Scientist: The target is the DUF806 family protein from Fructobacillus sp. CRL 2054: MTALSNLYGLLDGHFDWVDNTYIKAIPDDAPNNSTFIFMRDSTQQLKDFGSNAFRSMQYDLEIQIYYSTESELDYDSVELNLMRFLISNGYVIETVRGRIQDPDTAQDYQTIIVGKTERGI

The starting minibinder is: SRERERLRDWLEQFVGSSPSEIQYVLRILDRRSVETKRILRDIARELIDEGPPEDREFYEIVYRFLEARL

In silico complex, binder last:
């Protein structure tokens, strides 16, 4: 069980307003008139690799919420509910990047970085 | 085209970004389609050549980043 797969299992099918949940890659044919959550390992963990000391195991995960181009959702409300759910499941909200438009699809999306400390794997 | 105009507007919103904000924009670009990369590279080239001189450094950063990935 990876940290990423645990987060996927937690989020997949959980919120009625989420049409699909993806890990590692967004499918090329994902329609831009759908609302989906995408998650992947954060690339920033790799920058600690140059240390001379043993690294402690810290998982940072990237969550992106892509909204349908036709969305009528209250983005602030659904994002707050998502973050509260993650906190109740032991995640720490490390960063909320701010909503931006995806230049590929014209969808608005939010990026959230979460962390969870995992002992010894 | 309408799509090219949307992408120009998208890129122009980041003019004047701090160095850390520029790094975030580059990470966004790194994950985008080849088609979007090509269009934004061409837009950056145009804005280097014909745009305001004070913005040139930003567009040169974007241009070089995309060119290396295409």
């Amino acid at each position: 069980m990876t940290a990423l797969s645990n987060l996927y299992g937690l989020l997949d099918g959980h919120f009625d307003w989420v049409d699909n949940t993806y890990i590692k890659a967004i499918p090329d044919d994902a329609p831009n008139n759908s609302t989906f959550i995408f998650m992947r390992d954060s690339t920033q963990q790799l920058k600690d690799f140059g240390s001379n000391a043993f690294r402690s195991m810290q998982y940072d995960l990237e969550i992106q919420i892509y909204y349908s181009t036709e969305s009528e959702l209250d983005y602030d409300s659904v994002e707050l509910n998502l973050m509260r759910f993650l906190i109740s499941n032991g995640y720490v909200i490390e960063t909320v990047r701010g909503r931006i438009q995806d230049p590929d699809t014209a969808q608005d999306y939010q990026t959230i970085i979460v962390g969870k400390t995992e002992r010894g794997i | 085209s309408r799509e090219r105009e949307r992408l120009r507007d998208w890129l122009e919103q980041f003019v004047g970004s701090s160095p850390s904000e520029i790094q975030y924009v580059l990470r966004i670009l790194d994950r985008r389609s080849v088609e979007t990369k090509r269009i934004l590279r061409d837009i950056a080239r145009e804005l280097i050549d014909e745009g305001p001189p004070e913005d040139r450094e930003f567009y040169e950063i974007v241009y070089r980043f995309l060119e290396a990935r295409l």

Colleague: All the structures and outcomes here are model predictions, untested by experiment.

Scientist: The first step changes the binder by Arg6Lys, Trp10Phe, Phe14Ile and Arg31His. Would it be predicted to bind less well than its parent, the starting design?

Colleague: Yes, far less well. In the parent, binder Arg6 and Trp10 hydrogen-bond to the target's Gln101–Pro103 stretch, and Phe14 rests against target Ile100. Phenylalanine lacks tryptophan's hydrogen-bond donor, which may matter, but the variant cannot be placed reliably.

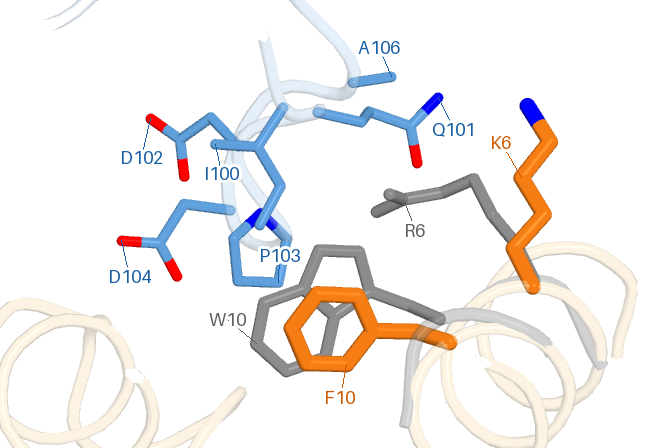
Trp10Phe and Arg6Lys overlaid on the parent's pose near target Gln101 and Pro103, with old side chains gray, new ones orange and target residues blue. Only one of the repeated predictions is pictured each time, with dashes for its possible hydrogen bonds; only those that persist from model to model count as bonds in the text.

Scientist: Is predicted binding stronger or weaker with Arg6Gln, Arg27His and Arg32Phe?

Colleague: Much weaker, again with no dependable placement. The changes remove binder Arg6 and the salt bridges from Arg32 to target Asp102 and Asp104. I can't separate their effects.

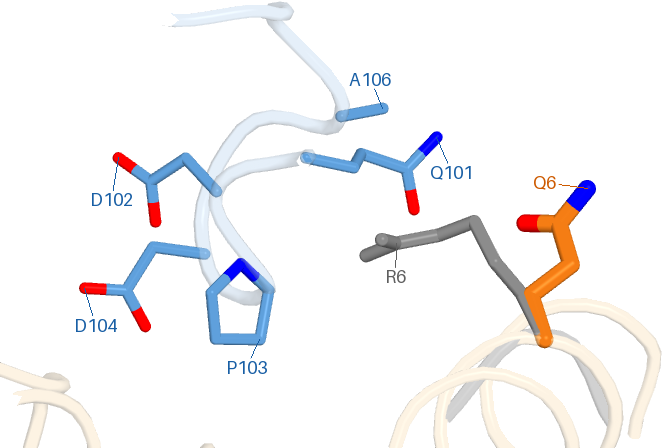
Arg6Gln overlaid on the parent's pose near target Gln101 and Pro103.

Scientist: Do the predictions make Gln13Phe, Phe14Met, Ile28Asp and Arg32Phe beneficial, detrimental or neutral?

Colleague: Beneficial, so this becomes the parent. The pose shifts. On the binder's first helix, Phe13 gains contact with target Arg97, Gly98 and Ile100, while Met14 lies against Arg97. On the second, Asp28 trades isoleucine's contact with target Ile100 for a salt bridge to Arg97 and hydrogen bonds to Gln64 and Tyr109, which plausibly offset the like charge of nearby Glu62. Binder Phe32 gives up the salt bridges but stays against target Pro103, so those bridges seem dispensable here.

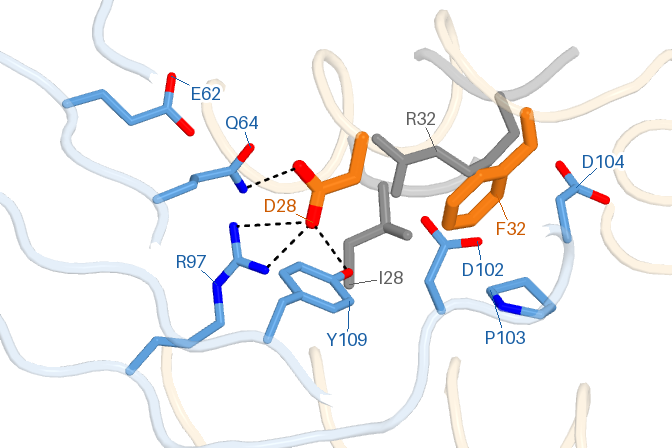
Arg32Phe and Ile28Asp with target Gln64, Arg97, Pro103 and Tyr109.

Scientist: Does a variant with Tyr24Met, Val25Asp and Asp28Glu lose predicted affinity?

Colleague: Yes, a great deal, and its position is uncertain. Methionine cannot reproduce binder Tyr24's hydrogen bond to target Ser42. Glu28 keeps the charge but is longer, and may fit poorly between target Gln64, Arg97 and Tyr109.

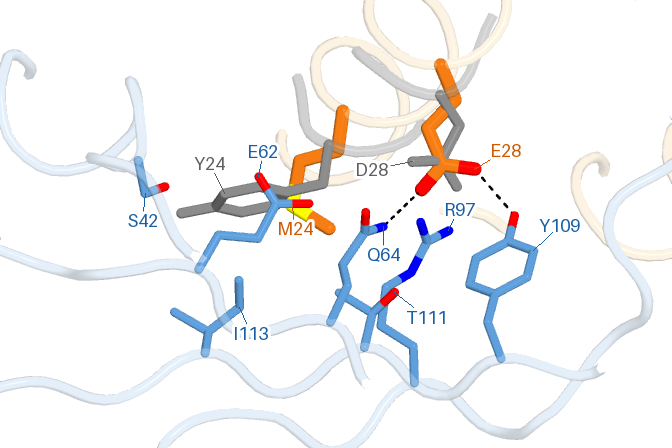
Asp28Glu and Tyr24Met with target Ser42, Gln64, Arg97 and Tyr109.

Scientist: Would Met14Val, Tyr24His, Arg27Asn and Asp28Asn be expected to bind less well than the parent?

Colleague: Yes, far less well. No trustworthy pose emerges, but the asparagines remove the charges behind the salt bridges from binder Arg27 to target Glu62 and from binder Asp28 to target Arg97.

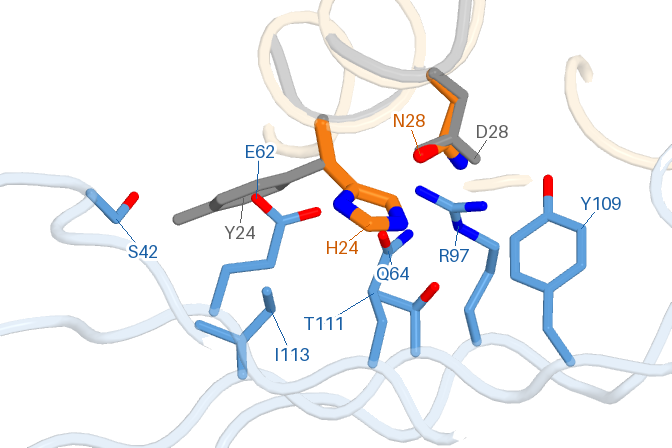
Tyr24His and Asp28Asn overlaid on the parent's pose near target Ser42, Glu62 and Arg97.

Scientist: Stronger or weaker, in the model, for Leu7Ser, Tyr24Ser and Leu47Gln?

Colleague: Stronger, and all three are carried forward. Binder Tyr24 lay against target Ser42, Glu62 and Ile113; the small Ser24 instead hydrogen-bonds to Glu62 and Arg97. Its hydroxyl can both donate and accept, which suits that oppositely charged pair. Binder Ser7 mostly withdraws from target Pro103, while Arg6 regains a hydrogen bond to that proline's backbone. Position 47 makes no lasting contact either way. The credit belongs to the set.

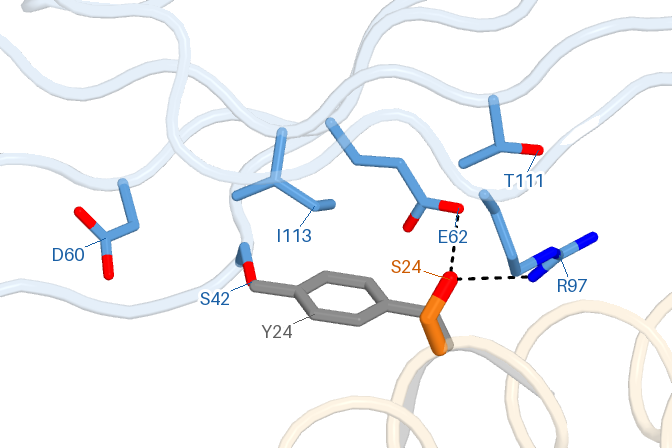
Tyr24Ser with target Ser42, Glu62, Arg97 and Ile113.

Scientist: How would the predictions label Arg6Leu, Met14Gln and Asp28Asn?

Colleague: Detrimental. Binder Leu6 still touches target Gln101 and Pro103 but loses the backbone hydrogen bond. Binder Asn28 hydrogen-bonds to target Gln64, Tyr66 and Tyr109, yet cannot form the Arg97 salt bridge. A new hydrogen bond from binder Gln14 to that arginine apparently doesn't compensate.

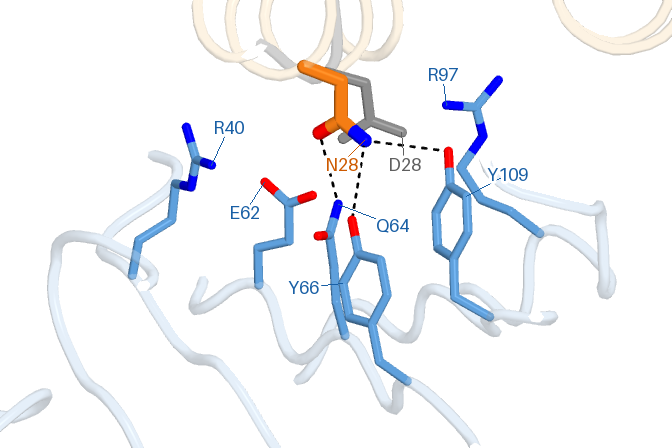
Asp28Asn with target Gln64, Tyr66, Arg97 and Tyr109.

Scientist: Is computed affinity lost with Arg6Lys, Phe13Tyr, Ser24Asn and Arg31His?

Colleague: Yes, heavily. Binder Asn24 loses serine's bonds to target Glu62 and Arg97, and Lys6 loses the bond to the Pro103 backbone. Binder His31 keeps arginine's contacts with target Ile26 and Gln64 but not Tyr66. Tyr13 gains a bond to the target's Arg97 backbone, evidently not enough.

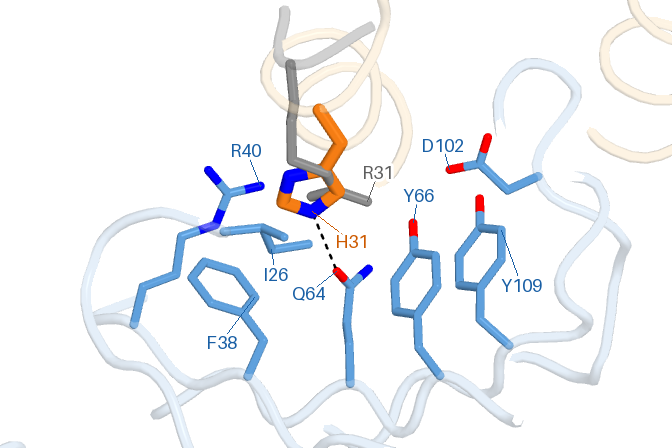
Arg31His with target Ile26, Phe38, Gln64 and Tyr66.

Scientist: Would Met14Ile, Ser24Glu, Arg31Asn and Ser33Thr bind less well in the model?

Colleague: Yes, by a wide margin. Binder Ile14 leaves target Arg97, Glu24 loses serine's hydrogen bonds, and the short Asn31 no longer reaches target Ile26, Gln64 or Tyr66. Binder Thr33 preserves the bonds to target Asp104, so it looks the least likely cause.

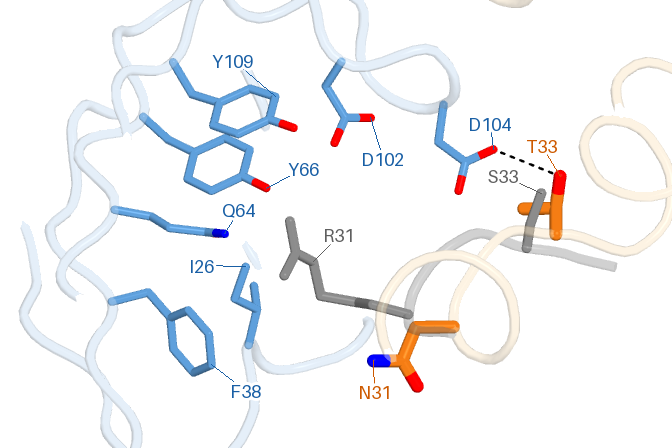
Arg31Asn and Ser33Thr with target Ile26, Gln64, Tyr66 and Asp104.

Scientist: Should we expect stronger or weaker binding from Phe13Ala, Arg27Gln and Phe32Met?

Colleague: Much weaker. Binder Gln27 still lies along target Arg40 but loses the Ser42 hydrogen bond and Glu62 salt bridge. Binder Ala13 keeps target Ile100 but loses Gly98. Met32 preserves phenylalanine's contacts, which points toward the other changes.

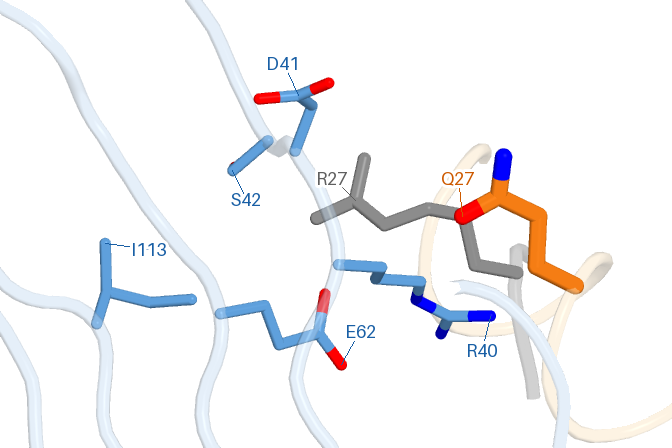
Arg27Gln with target Arg40, Ser42 and Glu62.

Scientist: Are Arg6Leu, Phe13Ile and Arg27Ser predicted to be beneficial, detrimental or neutral?

Colleague: Detrimental. Binder Leu6 keeps its neighbors but cannot bond to the target's Pro103 backbone, and Ile13 loses target Gly98. Binder Ser27 hydrogen-bonds to target Arg40, ending a like-charge pairing, but sacrifices the Glu62 salt bridge.

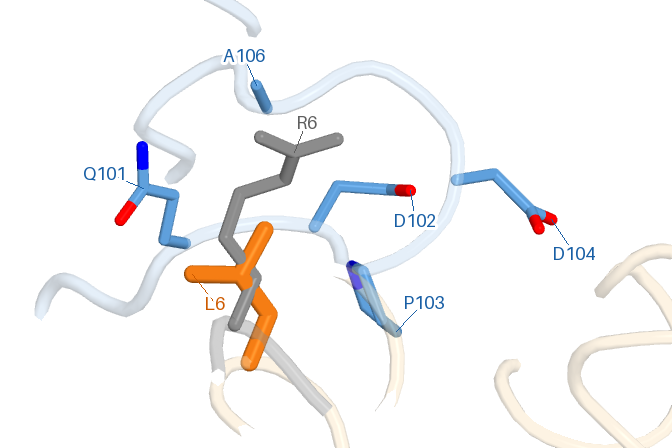
Arg6Leu with target Gln101, Pro103 and Ala106.

Scientist: Do Ser7Thr, Glu21Lys, Arg27Lys and Ser33Gly cost predicted affinity?

Colleague: Yes, affinity falls. Binder Lys27 bonds to the target's Asp41 backbone instead of Ser42 and Glu62, so positive charge alone may not replace arginine's reach and shape. Binder Gly33 keeps only its backbone bond to target Asp104. Thr7 remains marginal, and Lys21 settles against target Thr95.

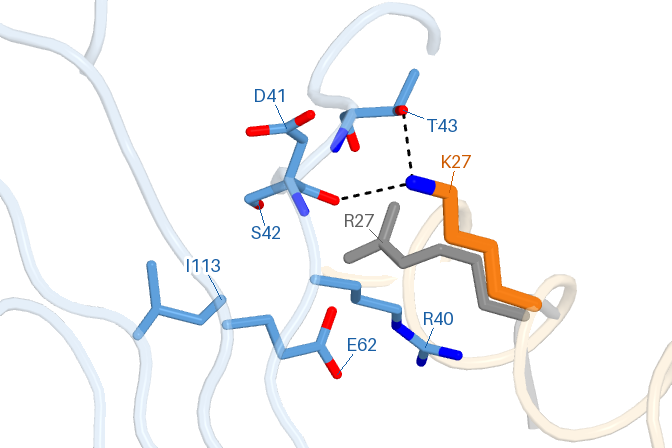
Arg27Lys with target Arg40, Asp41, Ser42 and Glu62.

Scientist: Would Ser7Leu, Phe13Gln, Asp28Leu and Thr36Val be expected to bind less well?

Colleague: Yes, far less well, and in a different pose. Binder Gln13 and Leu28 now meet target Ala25 and Tyr22, while Val36 lacks threonine's bond to target Asp104. Removing the Phe13 ring and the Asp28 charge together may leave too little to hold the parent's orientation.

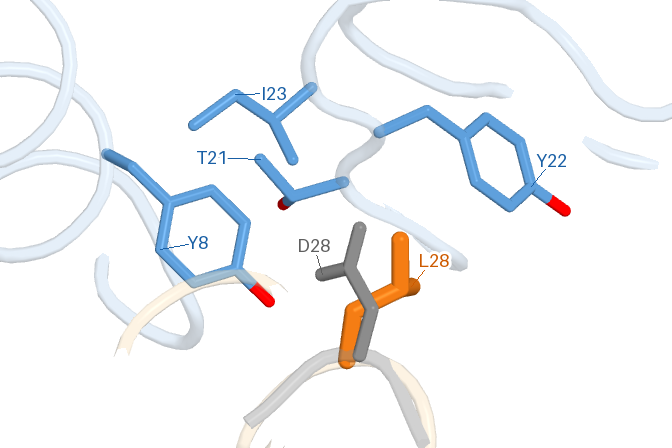
Asp28Leu near target Thr21, Tyr22 and Ile23, with the parent overlaid on the variant's pose.

Scientist: Stronger or weaker, as modelled, with Phe13Tyr, Met14Leu and Glu21Leu?

Colleague: Neither; about equal, so the parent stays. Binder Tyr13 covers target Gly98 and Ile100 as phenylalanine did. Leu14 keeps target Arg97 and adds Ile100, and Leu21 leans on target Thr95 and Arg97. The extra nonpolar contact brings no clear gain.

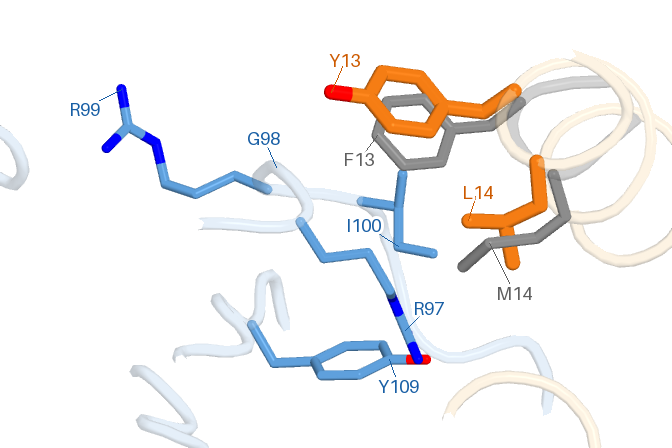
Phe13Tyr and Met14Leu with target Arg97, Gly98 and Ile100.

Scientist: Which label do the predictions give Phe13Trp, Arg27Glu and Phe32Ile?

Colleague: Strongly detrimental, with no reliable pose. Binder Glu27 reverses the charge that paired with target Glu62, a plausible source of repulsion. Whether the bulkier Trp13 or branched Ile32 contributes is unresolved.

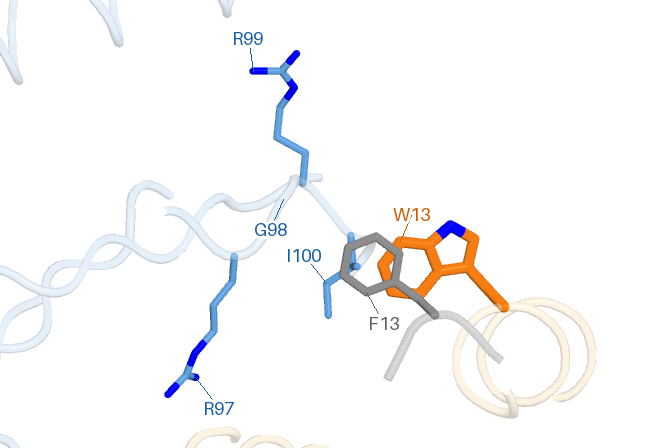
Phe13Trp with target Arg97, Gly98 and Ile100.

Scientist: Is modelled affinity lost with Arg27Phe, Arg31Phe and Thr36Asp?

Colleague: Yes, sharply, and the binder can't be located with confidence. Phenylalanines cannot supply the arginines' polar links to target Ser42, Glu62, Gln64 and Tyr66. Binder Asp36 also replaces a hydrogen-bond donor to target Asp104 with a like charge.

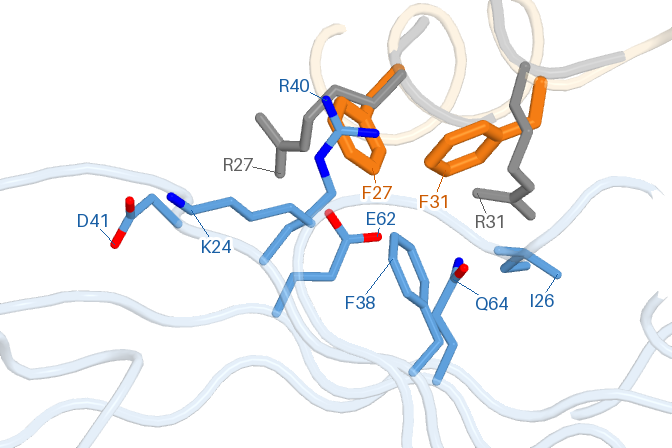
Arg31Phe and Arg27Phe overlaid on the parent's pose near target Ile26, Arg40, Glu62 and Gln64.

Scientist: Would Trp10Tyr, Ser24Thr and Arg31Leu be predicted to bind less well?

Colleague: Yes, much less well. Binder Tyr10 retains tryptophan's contacts with target Ile100, Pro103 and Tyr109. But Thr24 loses serine's hydrogen bonds, perhaps because its extra methyl alters the fit. Binder Leu31 gives up target Ile26, Gln64 and Tyr66 and only grazes Phe38 and Arg40.

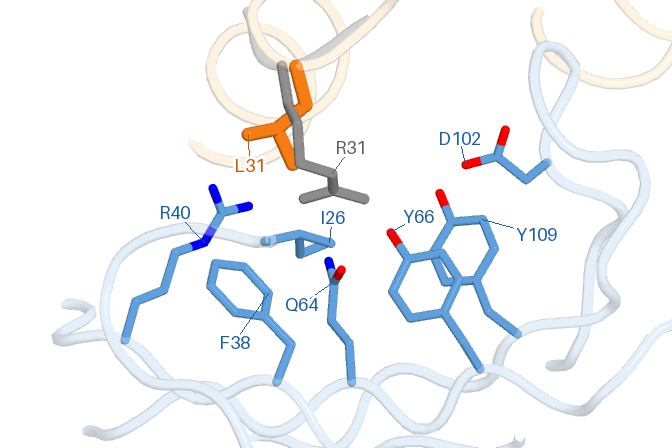
Arg31Leu with target Ile26, Phe38, Gln64 and Tyr66.

Scientist: Is predicted binding stronger or weaker with Asp9Lys, Arg31Met and Phe32Met?

Colleague: About equal, so the parent stays. Binder Met31 loses arginine's hydrogen bonds, but lies against target Ile26 and Phe38 and removes the like charge beside Arg40, possibly an even trade. Binder Met32 keeps target Pro103 and Asp104, and position 9 remains peripheral.

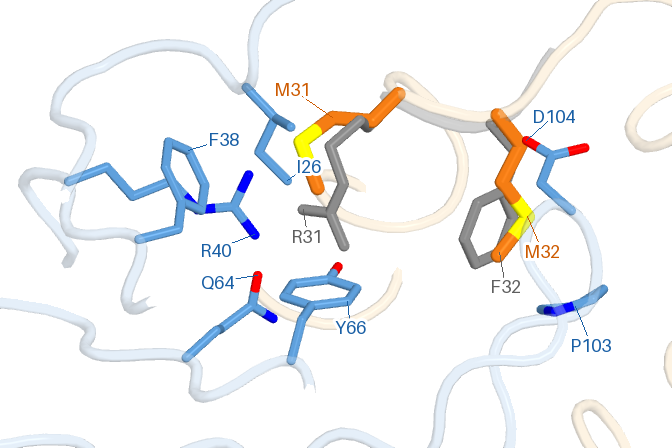
Arg31Met and Phe32Met with target Ile26, Phe38, Pro103 and Asp104.

Scientist: Which design is best overall?

Colleague: The one from the sixth step, carrying Leu7Ser, Gln13Phe, Phe14Met, Tyr24Ser, Ile28Asp, Arg32Phe and Leu47Gln. It is predicted to bind far better than the start, with a confidently modelled interface: SRERERSRDWLEFMVGSSPSEIQSVLRDLDRFSVETKRILRDIAREQIDEGPPEDREFYEIVYRFLEARL

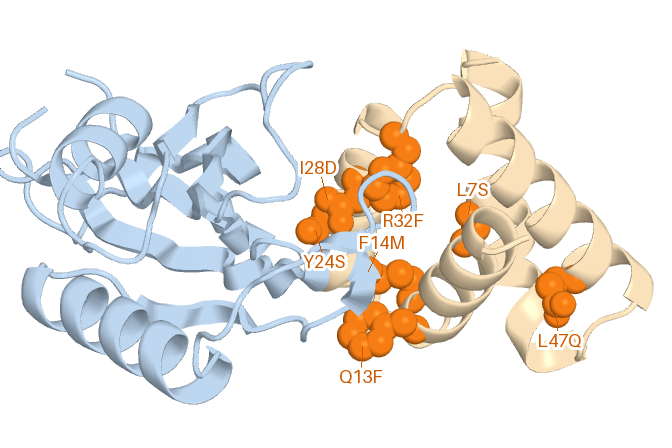
The final complex, with the target pale blue, the binder pale orange and side chains that differ from the start as orange spheres.

Scientist: What does this target want from a binder?

Colleague: The predictions favor a precise polar fit from the second helix: binder Ser24 between target Glu62 and Arg97, Arg27 reaching Ser42 and Glu62, and Asp28 engaging Gln64, Arg97 and Tyr109. Position 31 seems to suit a long, flexible arginine or methionine against target Ile26.

On the first helix, they favor binder Arg6 at the target's Pro103 backbone, Trp10 against Ile100 and Pro103 and bonded to Tyr109, phenylalanine or tyrosine at 13 over Gly98 and Ile100, and methionine or leucine at 14 beside Arg97. Further along, phenylalanine or methionine at 32 covers target Pro103, while the hydroxyls of binder Ser33 and Thr36 hold target Asp104.

Changes always came in groups, so these preferences are inferences. Still, the predictions argue against replacing binder Arg6, Ser24, Arg27 or Asp28, even with close chemical relatives, and against giving up the ring at 13.